User: The target is a helix-turn-helix domain-containing protein from Streptomyces.

Target sequence: MIEAMGDRAHIGEGFMARRLAHLIAELHPAGRGPYTPREIEELIKKAAGPGDPTVTHATIANIRTGKVTNPSLDSMRALAKFFGVSTSYFVDEEVAEATDRRMREIKEGVELAKASDDLAEVLEDGHVRAIAFRLRGLSAKTLKGIQGMVEGARDLEGLPVVDEKPGRRRKK

Starting minibinder: SSDEIKLLMGYAIGAYLLAKPIEKKYPDWTPEQVKERTMSILRKVFEKKGVDPNDAIIIERLLFA

The predicted pose of the binder on its target:
């Protein structure tokens, strides 16, 4: 009945530290390494409005190393918001596992797009159908998501999608 | 659901593909200025498409700072 082994290893400080370390390791742009605690603090402060919670880089580092095992709720709320997770992510294994699964799928999408750099050049040429053709192994739902995001962003930013005949529109 | 995740994967792919043209459109901007404009646009699209705010943040962290 008593399985009292390595209770230092089973005390909950390890779980929260591992969850934060996982987020830092996984949620960064593909072209750079993980955010440093200083960068995370700075980005949180830039996004914070009056009264929004913030967290110092020292606290972030101490949570990750396990030196802080009972951080303030405001620190956890600031980190949760920065990474796009619930505060429960840091204390609830089922929440963390479900969130990690979702993050993996999103990350796979970004990595697939990055690995297909020729798709970015085709997109600049403005042929949305050529993009869909080159991505035809993807599910119909995924292709619909790609198309919807591209169309929505183009409309909002005014980014050009090259017309098939660029000068023709003006003469009509 | 599986369909929701597949659609979200498509949003992430689409968002990544659009970040590159924005960098080229503003060659005189600092990398930070490009990121701020790109994220502002993508946030508006995410809101319009009804993307869960947390999922949108995850995508943004994968694209830019």

All structures and outcomes here are computed predictions, not laboratory measurements. Would the binder bind better or worse after p.Ile57Thr?

Model: Far better, by prediction, so this becomes the working design. In the binder's third helix, Ile57 rests against target Phe83 and Gly84, while threonine keeps only Gly84. A smaller, more polar side chain may suit this spot. Elsewhere, binder Tyr16 and Lys20 gain contacts with target Asp117.

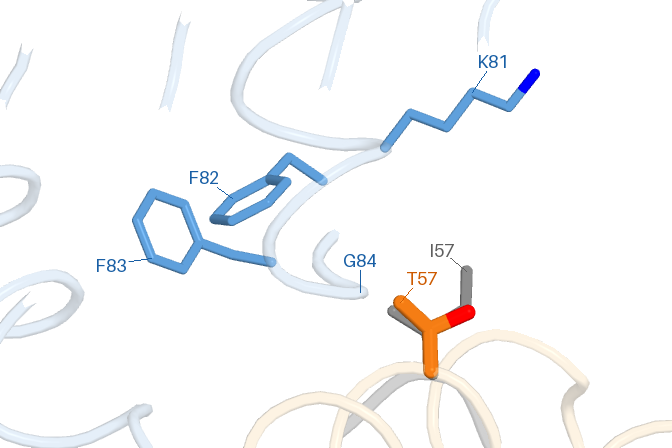
p.Ile57Thr beside target Phe83 and Gly84, with the old side chain gray, the new one orange and target residues blue. In every panel, a dashed line is a polar contact in that particular model; some don't hold up in repeat predictions, and the text doesn't count them.

User: With p.Thr57Ala, is binding tightened or loosened?

Model: Greatly loosened, the prediction suggests, so threonine stays. Alanine only grazes target Lys81 through Gly84, and is probably too short to keep threonine's hold on Gly84.

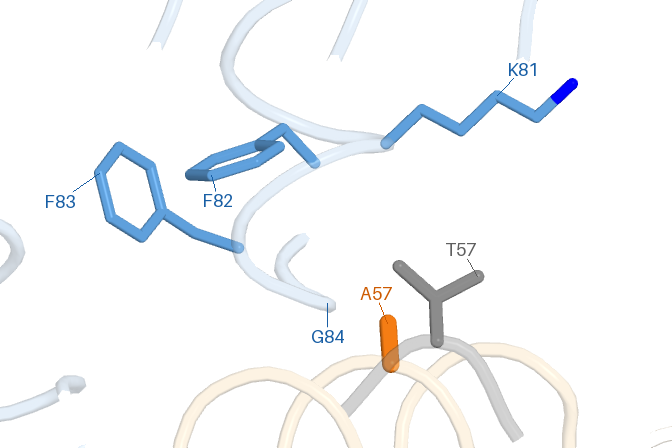
p.Thr57Ala beside target Lys81 through Gly84.

User: Tell me if p.Leu8Tyr compromises binding.

Model: Yes, predicted binding suffers, and leucine stays. In the binder's first helix, Leu8 meets target Arg102 and Ile106, but tyrosine retains only Ile106. Its broad, rigid ring may fit less well against that target helix.

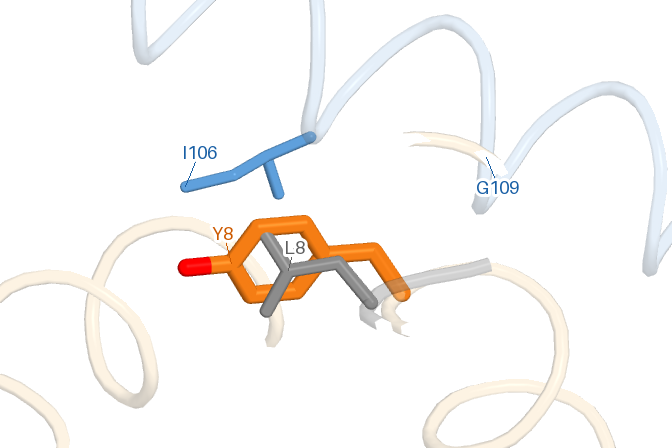
p.Leu8Tyr near target Ile106 and Gly109, with the old binder overlaid on the new pose.

User: Would binding be better or worse after p.Met9Ala?

Model: Worse, as modelled, so it is dropped. Methionine stretches from the first helix to target Glu105, Glu108, Gly109 and Thr142. Alanine merely brushes Glu105 and Thr142, suggesting that bridging these two target helices takes a long side chain.

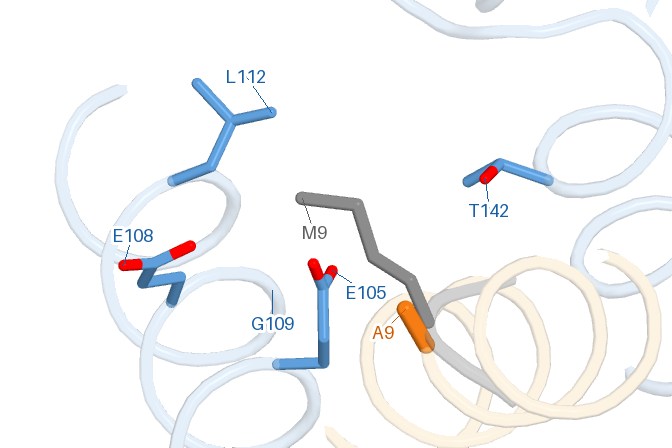
p.Met9Ala among target Glu105, Glu108, Gly109 and Thr142.

User: Does p.Asp3Glu tighten or loosen binding?

Model: Seemingly neither in the prediction, and the working design is unchanged. Near the binder's N-terminus, either acid lies against target Lys141, so the extra length appears to add little.

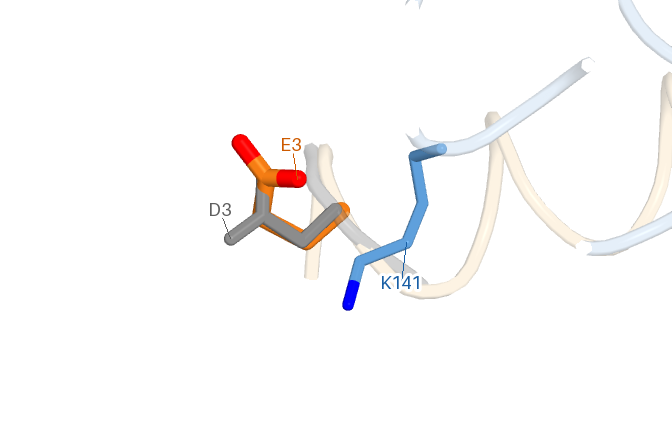
p.Asp3Glu beside target Lys141.

User: Tell me if p.Ala65Tyr compromises binding.

Model: No, predicted binding is about the same, and alanine stays. The binder's terminal Ala65 hardly reaches target Pro29 and Tyr35, whereas tyrosine settles against Arg32 and Tyr35. Losses elsewhere, including binder Lys20's salt bridge to target Asp117, may offset that gain.

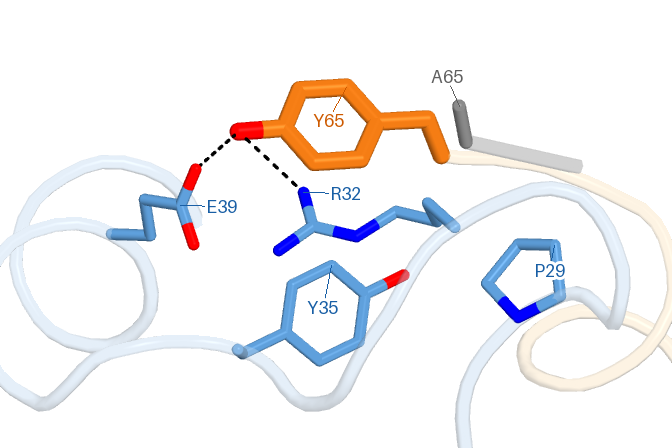
p.Ala65Tyr near target Pro29, Arg32 and Tyr35.

User: Would the binder do better or worse with p.Gly14Val?

Model: Worse, by prediction, so glycine stays. Gly14, in the first helix, skims target Ile146 and Met149. Valine engages Met149, but binder Asp3 and Leu7 lose target Lys141, and binder Lys6 loses its backbone hydrogen bond to target Thr142. The added bulk may lever the helix's beginning away.

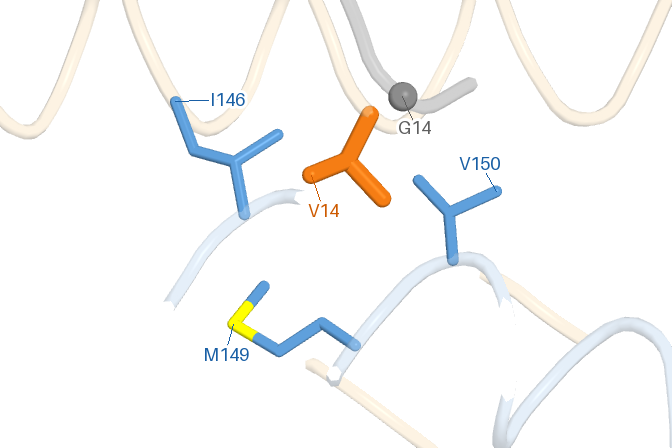
p.Gly14Val facing target Ile146, Met149 and Val150.

User: With p.Leu7Asp, is binding tightened or loosened?

Model: Neither, as computed, and the working design stands. Leucine in the first helix touches target Lys141 and Lys144, while aspartate keeps only Lys141. A negative charge near these lysines might compensate for the lost packing, though no salt bridge appears.

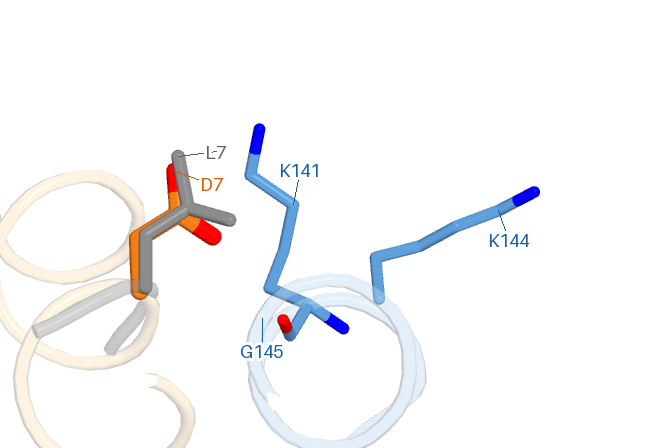
p.Leu7Asp beside target Lys141, Lys144 and Gly145.

User: Tell me if p.Met9Leu with p.Leu42Tyr compromises binding.

Model: Yes, severely in the prediction, so neither is kept. Of methionine's target partners, binder Leu9 retains only Gly109. In the second helix, Leu42 sits against target Met149, which tyrosine scarcely touches. Both sites lose packing, so the blame cannot be assigned to one.

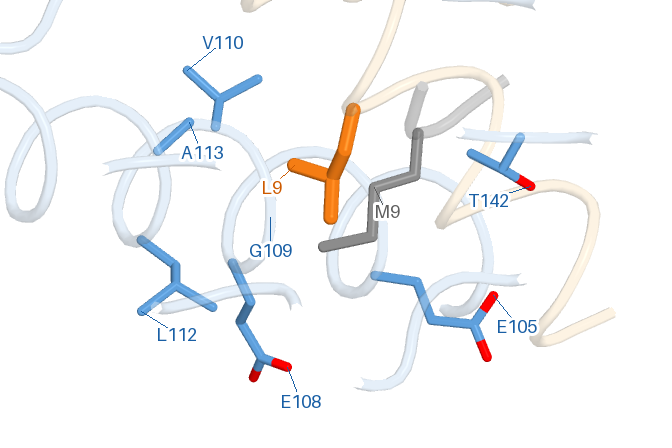
p.Met9Leu near target Glu105, Glu108, Gly109 and Thr142.

User: Would binding be better or worse after p.Met9Ala with p.Thr57Gly?

Model: Worse, the prediction indicates, and the pair is dropped. Binder Ala9 has only glancing contacts in place of methionine's packing, and Gly57 loses threonine's firm contact with target Gly84. Since p.Met9Ala is unfavorable alone, glycine's share is unclear.

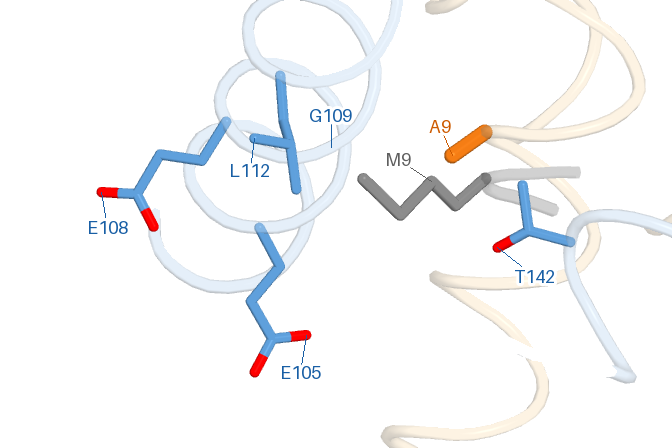
p.Met9Ala near target Glu105, Gly109 and Thr142.

User: With p.Asp3Glu and p.Met9Ala together, is binding tightened or loosened?

Model: Loosened, by the look of the prediction, so neither is adopted. Binder Glu3 now only grazes target Lys141, and Ala9 only target Thr142. The single substitutions point to the missing methionine as the likelier cause.

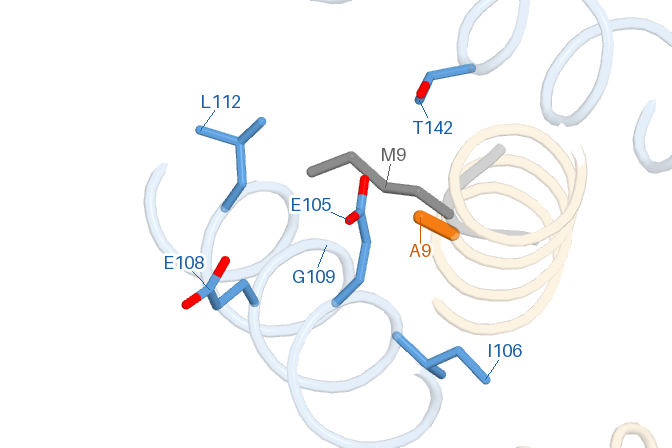
p.Met9Ala near target Glu105, Ile106 and Thr142.

User: Tell me if p.Gly10Trp with p.Val45Asn compromises binding.

Model: Yes, predicted binding falls sharply, and both are discarded. Binder Gly10 lies lightly against target Thr142, Gly145 and Ile146. Tryptophan reaches Leu138, Thr142, Ile146 and Met149, but the first helix loses contacts near its beginning. In the second helix, Asn45 gives up valine's packing against target Met149 and Gly152. Crowding, lost hydrophobic contact or both could be responsible.

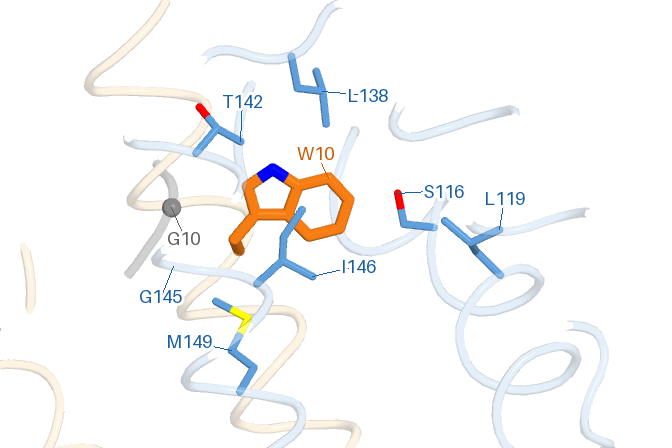
p.Gly10Trp among target Leu138, Thr142, Ile146 and Met149.

User: Would the binder bind better or worse after p.Gly10Leu?

Model: Far worse, as modelled, so Gly10 stays. Where glycine skims the target, leucine finds no stable partner. The binder shifts, and its first helix loses contacts with target Lys141 and Thr142. The helices probably approach too closely here for a bulky side chain.

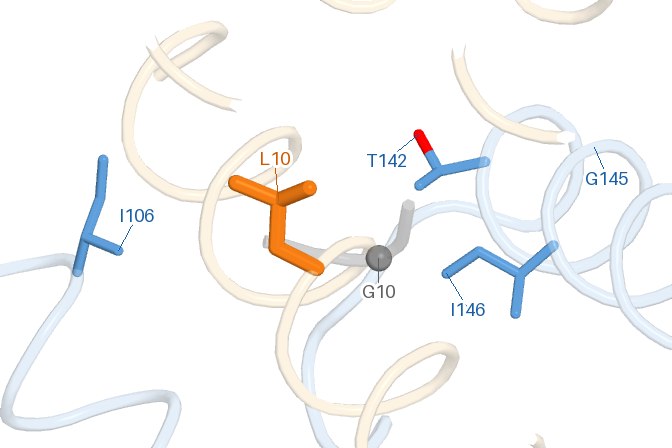
p.Gly10Leu near target Thr142, Gly145 and Ile146.

User: With p.Lys20Tyr and p.Asp55Asn, is binding tightened or loosened?

Model: Much loosened, by prediction, and neither is kept. In the first helix, Tyr20 trades lysine's salt bridge to target Asp117 for contact with target His127. In the third, neutral Asn55 loses aspartate's salt bridge to target Arg102 and most of its contact with Ile106. Lost charge pairing is a plausible cause, though this variant cannot separate the two sites.

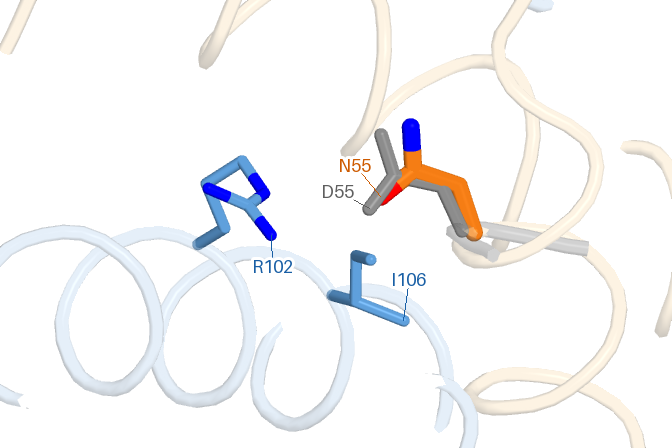
p.Asp55Asn beside target Arg102 and Ile106.

User: Tell me if p.Tyr11Ala compromises binding.

Model: Yes, expected binding is far weaker, so tyrosine stays. From the first helix, Tyr11 lies over target Gly145, which alanine hardly reaches. Glycine leaves a shallow hollow on a helix, and the ring probably fills it.

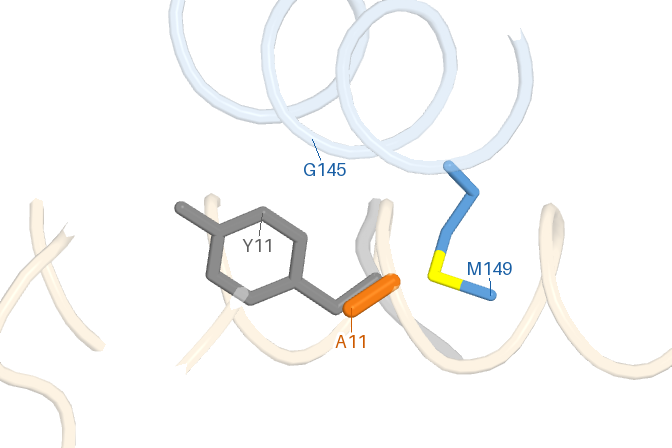
p.Tyr11Ala facing target Gly145 and Met149.

User: Would binding be better or worse after p.Ile5Leu with p.Met9Gln?

Model: Better, by prediction, and both join the working design. In the first helix, Ile5 touches only target Glu105, while leucine adds Arg101 and Arg102. Binder Gln9 keeps methionine's packing against target Gly109 and Thr142 and forms hydrogen bonds to Glu105 and Thr142. Similar reach with a polar tip seems to suit these partners, but either substitution could supply the gain.

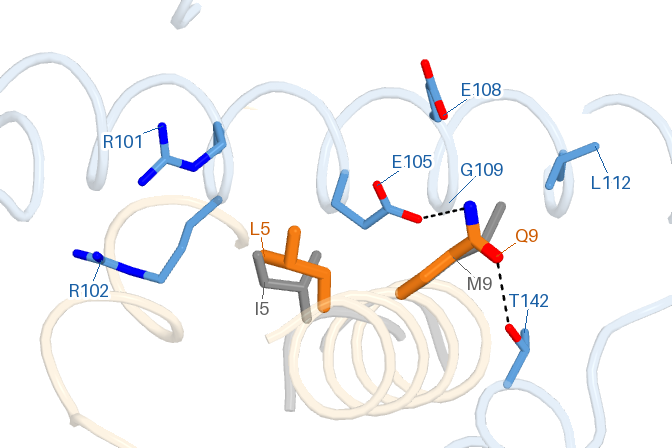
p.Ile5Leu and p.Met9Gln near target Arg101, Arg102, Glu105 and Thr142.

User: Does p.Glu47Lys tighten or loosen binding?

Model: Seemingly neither, as computed, so glutamate stays. Neither side chain at this second-helix position has a lasting target contact, which probably explains why reversing the charge matters little.

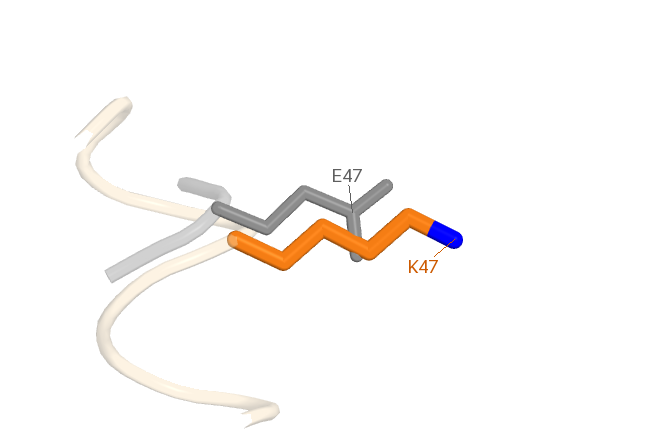
p.Glu47Lys, with no target residue close enough to draw.

User: Tell me if p.Ser2Asp compromises binding.

Model: No, predicted binding is intact but no better, so serine stays. At the start of the first helix, neither serine nor aspartate steadily engages the target.

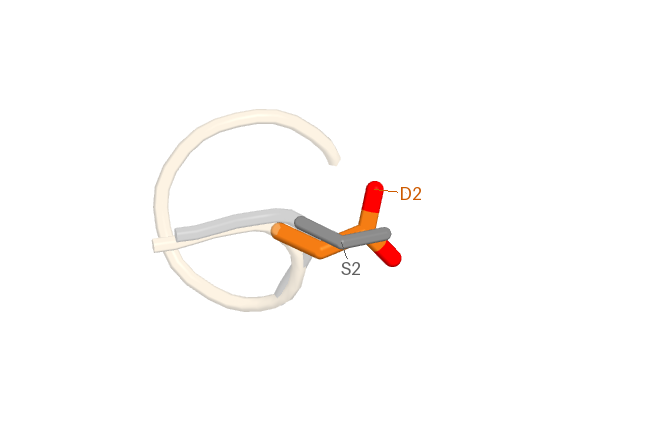
p.Ser2Asp, with no target residue near enough to show.

User: Would the binder bind better or worse after p.Pro21Ser?

Model: Better, as modelled, and it enters the working design. Binder Pro21 touches target Val161, whereas serine has no consistent partner, and binder Tyr11 loses contact with target Met149. The contacts therefore do not explain the gain. Proline lacks the backbone hydrogen-bond donor a helix uses, so replacing it may relax the first helix.

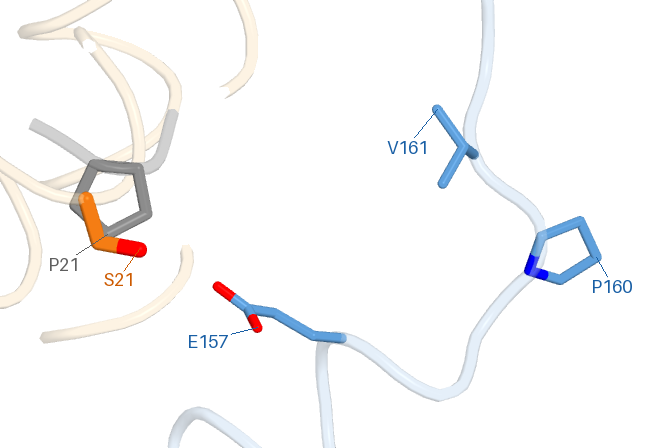
p.Pro21Ser near target Glu157, Pro160 and Val161.

User: Which design comes out best overall?

Model: The one carrying p.Ile5Leu, p.Met9Gln, p.Pro21Ser and p.Ile57Thr. It is predicted to bind far better than the starting design, and its interface is modelled with confidence.

Final sequence: SSDELKLLQGYAIGAYLLAKSIEKKYPDWTPEQVKERTMSILRKVFEKKGVDPNDATIIERLLFA

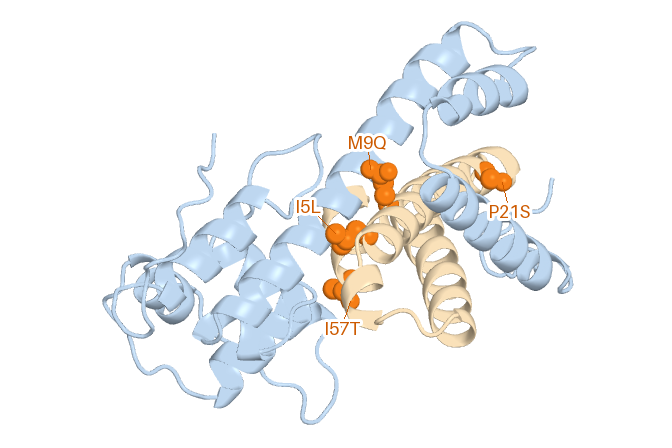
The whole final complex, with the target pale blue, the binder pale orange and side chains that differ from the start as orange spheres.

User: What does this target want from a binder?

Model: The predictions favor a first helix fitted closely between two target helices. That means glycine at binder positions 10 and 14, a large side chain such as Tyr11 over target Gly145, and Leu8 against target Arg102 and Ile106. Position 9 appears to need reach, with Gln9 doing well alongside Leu5, and serine is preferred to proline at 21.

In the modelled second helix, hydrophobic Leu42 and Val45 cover target Met149. The third places modest, polar Thr57 at target Gly84, Ile58 and Leu62 against target Leu27 and Ile106, and acidic Asp55 opposite target Arg102. Support for binder positions 42, 45 and 55 comes from contacts and paired substitutions, and for 58 and 62 from contacts alone.

The predictions disfavor bulk at binder positions 10 and 14, tyrosine at 8, alanine at 9, 11 or 57, and removing the charges at 20 and 55 together. A new contact seems to offer little when it unseats existing ones.